# Side-chain requirements of a minibinder for a YlxR family protein

The target is a YlxR family protein from unclassified Eggerthella.

Target sequence: MEKRTKQRTCIECRKACQKGELIRIVRTPDGQVEYDPSGKANGRGAYLCSLACLEKALQTHKLDKALRMKVNEEDNERIAQEVMSAVLD

Starting binder sequence: LRIRMAEDKRNRRPALAIIRDGRAYVYLNGRRLTRREVLELRDELSPAILAMLLEAFAESGEEEEEEQ

Here is the predicted structure of the unmutated complex.
């Protein structure tokens, strides 16, 4: 039995869910922001419980606070595209 | 800049609409779609998702570019 997921709080709605059920956005050590579908990427993570919460967080710039970096509009667009692509299979 | 993301309630398909520089970038299931392609899928999309995607094209002013 492996502990691959822990509970994390969605930065938008504040619900606690298992990490495997959440969308993880990570600030890598190199200072890039990206979607982390594996949960294995090193870096500060921010979690969203749904696409609706991710949308609101992107539009209100909540990732900036959560990741302690400026997340510009180009980053927001890339994150949205990465999440859509990965979530679909 | 506007970004809208939702899951289709009928089949849980993720939909993404991005409006950038007066252009709409609309994706369904990870595929970029034109306005015409979105309309062709109207029977497969929930009304809320269909409206969201079409609003992106209307707000961008690209309602006619899907003809390419």
């Amino acid at each position: 039995m492996e502990k691959r997921t822990k509970q994390r709080t969605c930065i938008e709605c504040r619900k606690a869910c298992q990490k495997g059920e959440l969308i993880r956005i990570v600030r890598t050590p190199d200072g890039q922001v990206e979607y982390d579908p594996s949960g294995k990427a090193n870096g500060r993570g921010a979690y969203l419980c749904s696409l609706a919460c991710l949308e609101k967080a992107l539009q209100t710039h909540k990732l900036d606070k959560a990741l302690r970096m400026k997340v510009n509009e180009e980053d927001n667009e890339r994150i949205a595209q990465e999440v859509m692509s990965a979530v679909l299979d | 800049l506007r970004i809208r993301m939702a899951e289709d309630k009928r089949n849980r398909r993720p939909a993404l609409a991005i409006i950038r520089d007066g252009r709409a970038y609309v994706y369904l299931n990870g595929r970029r779609l034109t306005r015409r392609e979105v309309l062709e899928l109207r029977d497969e999309l929930s009304p809320a998702i269909l409206a969201m995607l079409l609003e992106a094209f209307a707000e961008s002013g690209e309602e006619e570019e899907e003809e390419q």

All structures and binding outcomes here are computed predictions rather than measurements.

## The first and second strands

The first design applies L1V+I18A to the starting binder, the initial reference. Binder Leu1 grazes target Glu73 and Glu77, while binder Ile18 rests against Glu77 and Gln81. After these swaps, the binder is predicted to hold the target more loosely. No dependable pose emerges, but alanine may be too short to replace the isoleucine's packing.

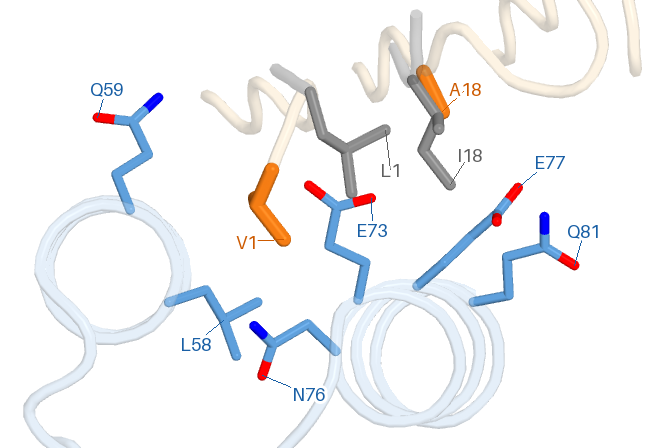
L1V+I18A near target Glu73, Glu77 and Gln81, with old side chains gray, new ones orange and target residues blue. These views use one predicted model apiece and draw its polar contacts as dashes; some don't hold up in repeat predictions, and the text doesn't count them.

L16R+I18L changes the same isoleucine along with binder Leu16, which lies against target Ala80, Gln81 and Met84. The pair weakens predicted binding. The new contacts are uncertain, though a charged arginine plausibly suits this largely nonpolar patch poorly.

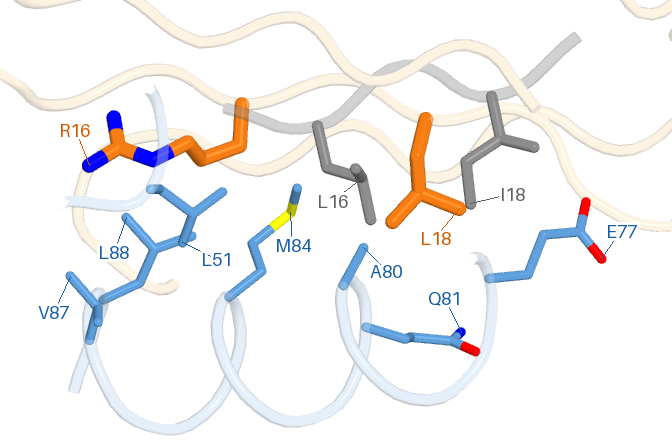
L16R+I18L near target Glu77, Ala80, Gln81 and Met84.

P14L+L16F alters that leucine and its second-strand neighbor Pro14, which meets target Met84, Val87 and Leu88. Relative to the reference, it is likely detrimental to binding. The binder cannot be placed reliably; two larger side chains may crowd the target helix.

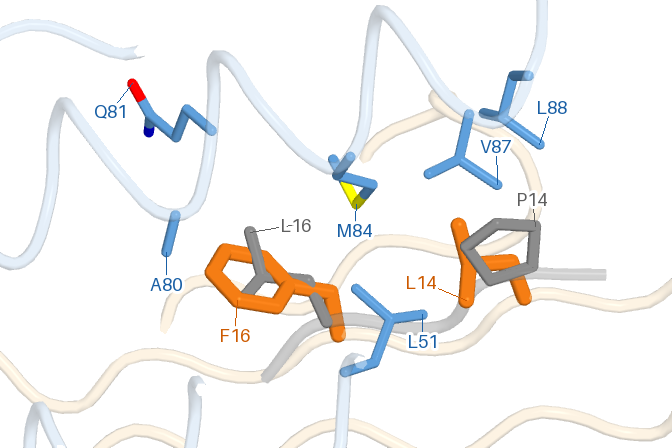
P14L+L16F beside target Ala80, Met84, Val87 and Leu88.

## The margins of the interface

In A6E+Y27F, binder Ala6 initially brushes target Leu51 and Met84, and third-strand Tyr27 hydrogen-bonds to target Gln81. The modelled binder grips more loosely, so the starting sequence remains the reference. Its pose is unresolved, but either the added charge near nonpolar residues or the missing hydroxyl could contribute.

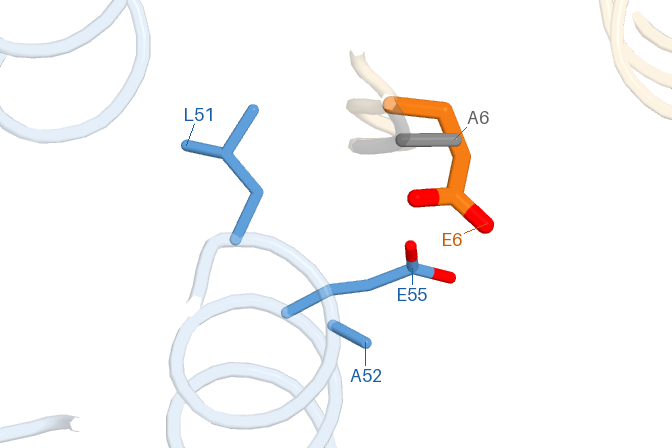
A6E beside target Leu51, Ala52 and Glu55.

L1N+E7R replaces two lightly engaged binder residues: terminal Leu1, near target Glu73 and Glu77, and first-strand Glu7, near target Leu51. The swaps strengthen predicted binding, and this design becomes the reference. Asn1 settles against target Glu73, while Arg7 skims target Leu51, Val87 and Asp89. Reversing the charge near that aspartate may help, although neither swap is tested alone.

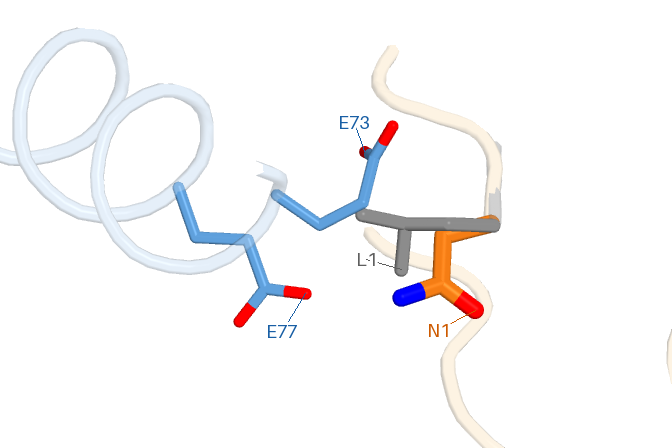
L1N beside target Glu73 and Glu77.

R7N+Y25R exchanges that lightly touching arginine and binder Tyr25, a third-strand residue without a lasting target contact. It is predicted to be strongly detrimental to binding. No clear pose is found; losing the positive charge near target Asp89 is one possible cause.

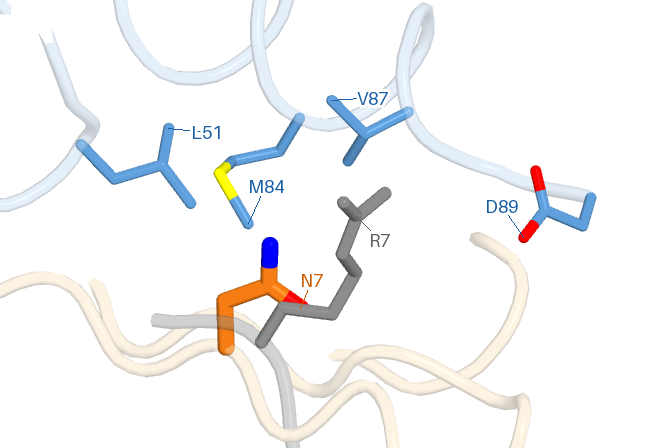
R7N, overlaid on the earlier pose, near target Leu51, Val87 and Asp89.

## Around target Glu77 and Gln81

I3K+Y27T changes binder Ile3, which nestles against target Asn76 and Glu77 and hydrogen-bonds through its backbone to Gln59. Binder Tyr27 only grazes target Gln81 in this reference. Afterwards, the binder is expected to hold on far more loosely. Its placement is uncertain, but lysine may fit poorly where a compact, branched side chain sat.

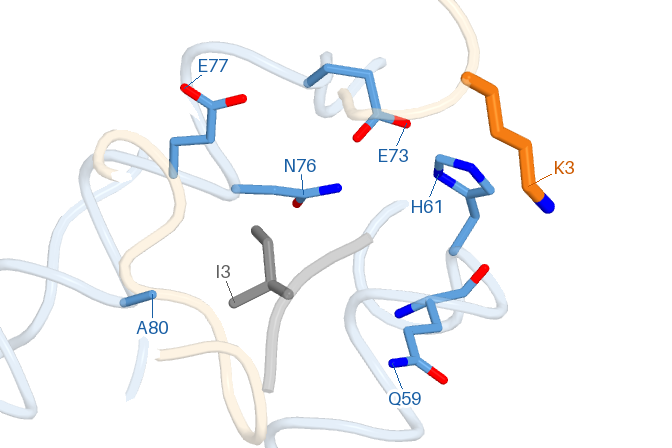
I3K, overlaid on the earlier pose, near target Gln59, Asn76 and Glu77.

I18R+Y27N replaces the same tyrosine and binder Ile18, which leans on target Glu77. The pair greatly weakens predicted binding and yields no trustworthy pose. Although arginine could in principle pair with the glutamate, the isoleucine's packing or the tyrosine's ring may matter more.

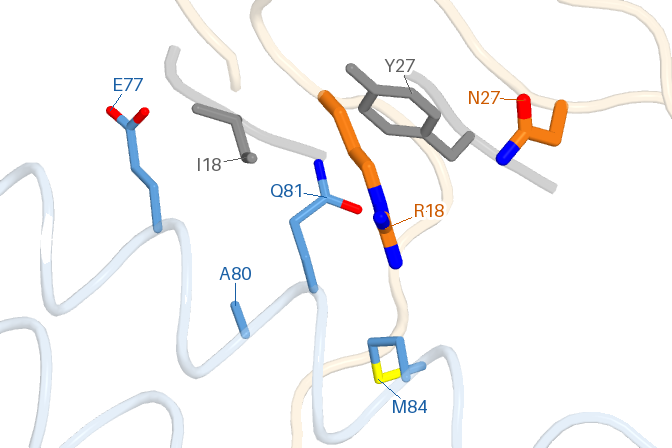
I18R+Y27N, overlaid on the earlier pose, near target Glu77 and Gln81.

N1Y+R7F puts aromatic rings in place of binder Asn1, against target Glu73, and binder Arg7, near Leu51, Val87 and Asp89. The design is likely detrimental to binding. Tyr1 meets target Glu73 and Glu77, and Phe7 meets Val87. Elsewhere, binder Met5 loses its backbone hydrogen bond to target Glu55, and binder Pro14 and Leu16 lose their packing against Val87 and Met84, respectively. The rings may gain local contact by displacing the sheet.

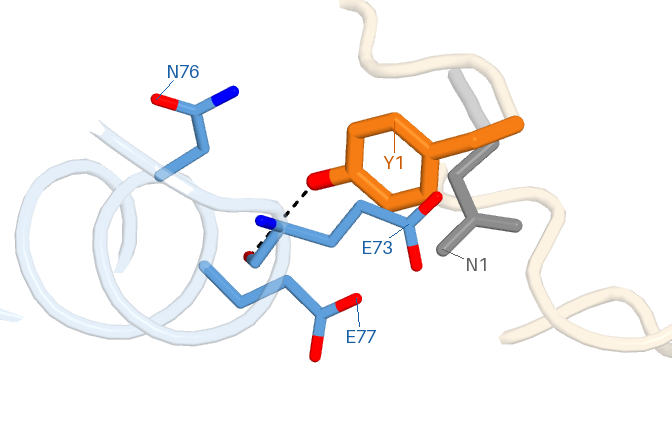
N1Y beside target Glu73, Asn76 and Glu77.

I3M+Y27R returns to binder Ile3, against target Asn76 and Glu77, and binder Tyr27, at the fringe of Gln81. The computed hold is much looser than that of the reference. The new contacts cannot be established, though flexible methionine may not reproduce isoleucine's fit.

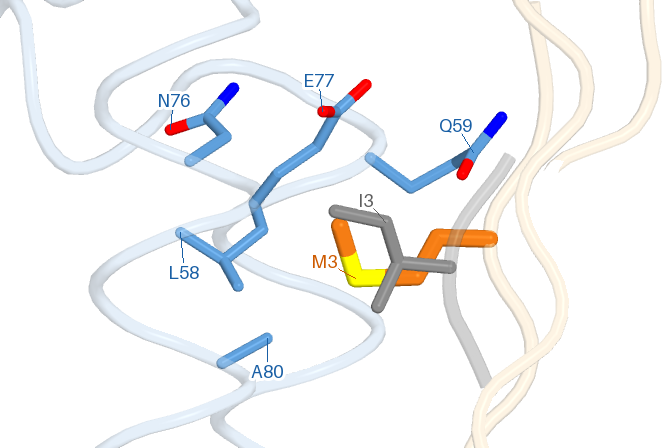
I3M among target Leu58, Gln59, Asn76 and Glu77.

## Along the target's C-terminal helix

P14Y+L16M changes binder Pro14, resting on target Val87 and Leu88, and binder Leu16, on Ala80, Gln81 and Met84. The swaps weaken modelled binding. Tyr14 reaches target Met84, Ser85 and Leu88, and binder Arg7 and Arg12 gain contacts, but Met16 lacks the leucine's contact with target Met84. That loss may outweigh the gains.

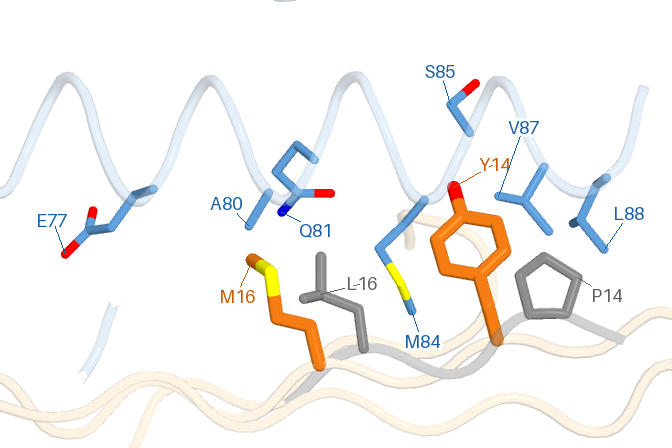
P14Y+L16M along target Ala80, Gln81, Met84, Ser85 and Leu88.

P14A+Y25R replaces the same proline and binder Tyr25, which has no steady partner. It is predicted to be highly beneficial for binding and becomes the reference. Ala14 keeps contact with target Leu88, and Arg25 forms a salt bridge with target Glu77. Binder Arg7 now lies against Val87 and Leu88, binder Asn1 trades Glu73 for a backbone hydrogen bond to Gln59, and binder Asn29 eases off Leu88. Since Y25R fares badly alongside R7N, any benefit from its charge seems to depend on context, perhaps on Arg7 or the small alanine.

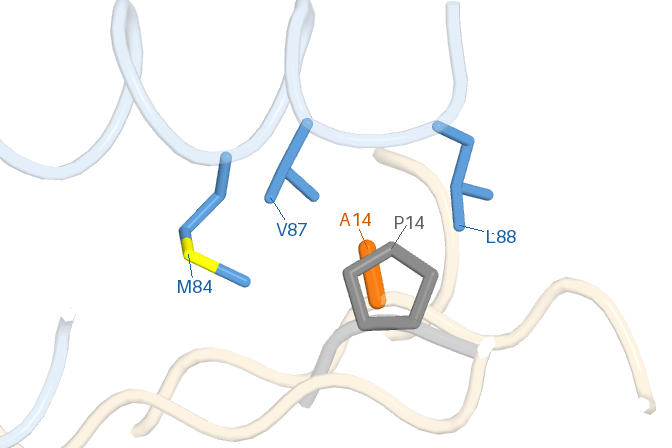
P14A beside target Met84, Val87 and Leu88.

R13N+L16P alters binder Arg13, which brushes target Leu88, and binder Leu16, seated on Ala80, Gln81 and Met84. The resulting binder is predicted to hold on far less tightly. Its pose is undetermined, but proline lacks a backbone amide hydrogen and could disrupt the second strand.

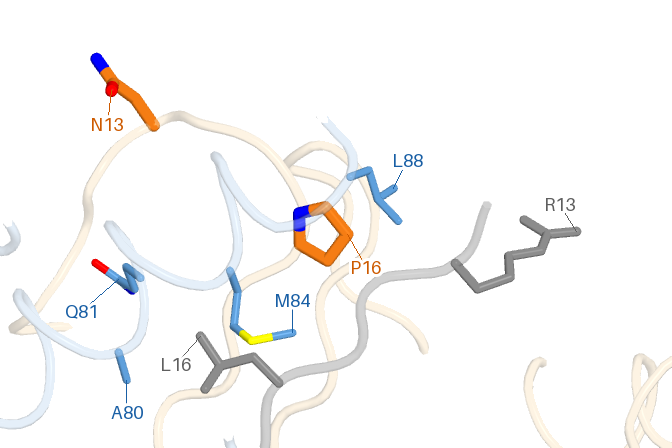
R13N+L16P, overlaid on the earlier pose, near target Ala80, Met84 and Leu88.

L16F+R25M exchanges that leucine and the binder arginine paired with target Glu77. It sharply weakens predicted binding. Phe16 retains the leucine's partners, but Met25 hardly reaches the glutamate. Among other shifts, binder Arg7 loses its packing against target Leu88 and a hydrogen bond to the Val87 backbone. The missing salt bridge is a plausible cause, as is the ring's bulk.

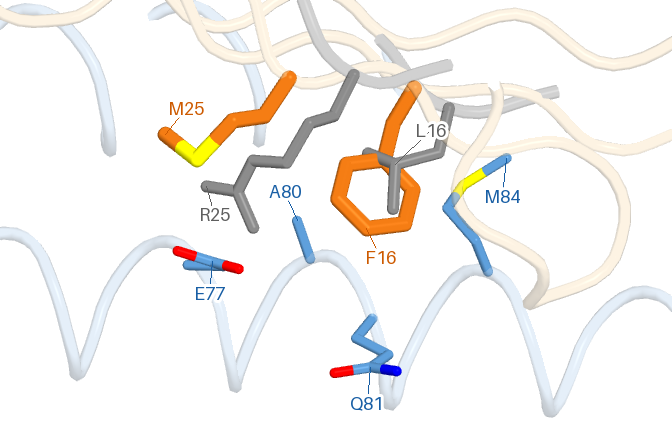
L16F+R25M beside target Glu77, Ala80, Gln81 and Met84.

## The first strand and the helix end

I3K+A14W replaces binder Ile3, against target Asn76 and Glu77, and binder Ala14, against Leu88. It is likely very detrimental to binding. No reliable structure results, but tryptophan may crowd the helix end, consistent with the other large residues tried there.

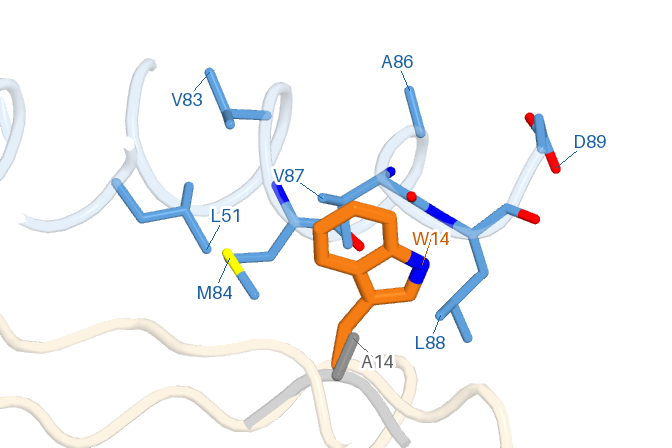
A14W, overlaid on the earlier pose, near target Met84, Val87 and Leu88.

I3M+L16Q changes that isoleucine together with binder Leu16, which covers target Ala80, Gln81 and Met84. The modelled grip becomes far looser. The arrangement is unclear, though polar glutamine would presumably cover the nonpolar patch less well.

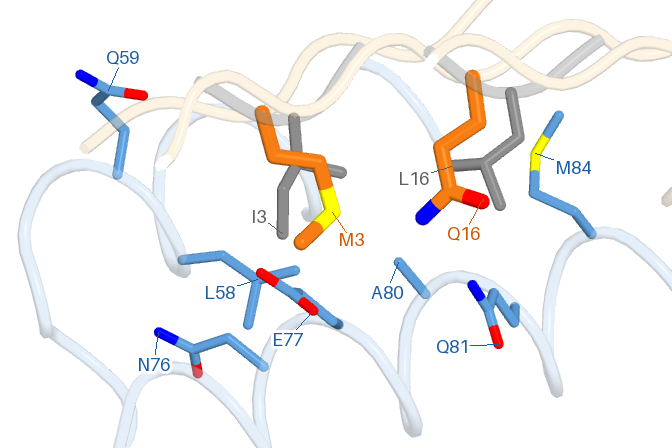
I3M+L16Q near target Asn76, Glu77, Ala80 and Met84.

I3D+N29S alters binder Ile3, on target Asn76 and Glu77, and the binder's loop residue Asn29, which skims Leu88. The swaps greatly weaken computed binding. The pose remains unsettled, but aspartate would remove nonpolar packing and could repel target Glu77.

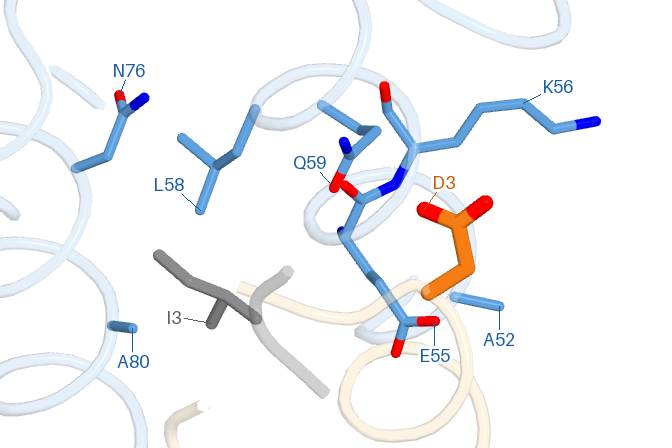
I3D, overlaid on the earlier pose, near target Leu58, Gln59 and Asn76.

R2Y+A14L changes binder Arg2, lightly touching target Gln59, and binder Ala14, against Leu88. It is expected to be severely detrimental to binding. Tyr2 lies against target Gln59, Leu14 spans target Met84, Val87 and Leu88, and binder Asn29 regains Leu88. However, binder Arg7 loses its hydrogen bond and packing at the helix end, suggesting that leucine displaces it.

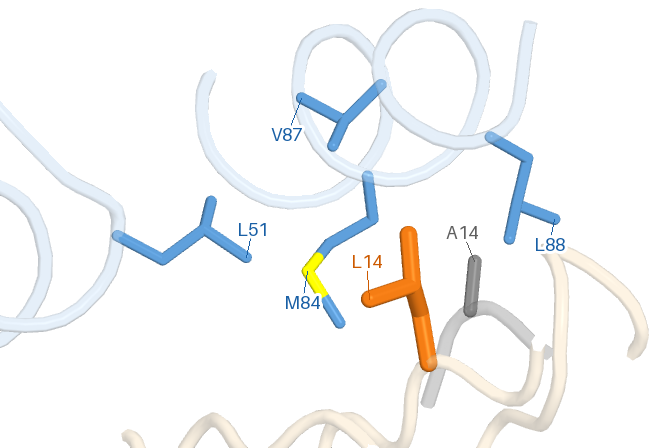
A14L among target Leu51, Met84, Val87 and Leu88.

## The interface as a whole

The best design carries L1N+E7R+P14A+Y25R and is predicted to bind far better than the starting binder, with a confidently modelled interface.

Final binder sequence: NRIRMARDKRNRRAALAIIRDGRARVYLNGRRLTRREVLELRDELSPAILAMLLEAFAESGEEEEEEQ

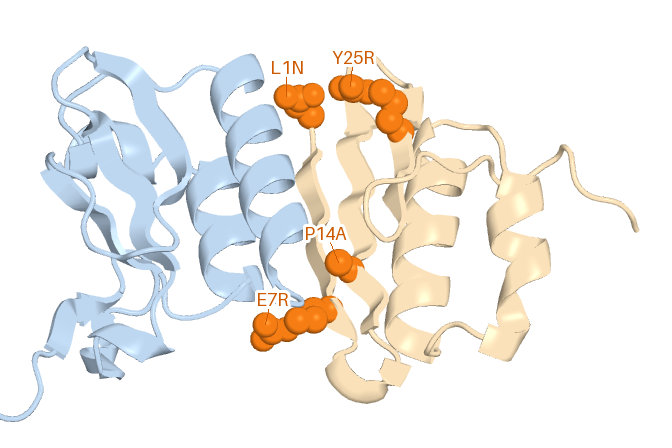
The final complex, with the target pale blue, the binder pale orange and side chains that differ from the start as orange spheres.

The predictions favor a nonpolar center on the binder: Ile3 against target Asn76 and Glu77, Leu16 against Ala80, Gln81 and Met84, and Ile18 against Glu77. Binder Met5, never varied, contacts target Leu54, Glu55, Ala80 and Met84.

Around this center they favor arginines. Binder Arg4 pairs with target Glu55, binder Arg20 and Arg25 pair with Glu77, and binder Arg7 and Arg12 hydrogen-bond to the target backbone at Val87 and Leu88, respectively. A small residue at binder position 14 appears to leave room for Arg7, while Asn1 contributes a backbone hydrogen bond to target Gln59.

The predictions disfavor bulk at position 14, replacement of the aliphatic residues at 3, 16 and 18, and loss of Arg7, Arg25 or Tyr27. Because every swap comes paired with another, these preferences for single positions remain inferences.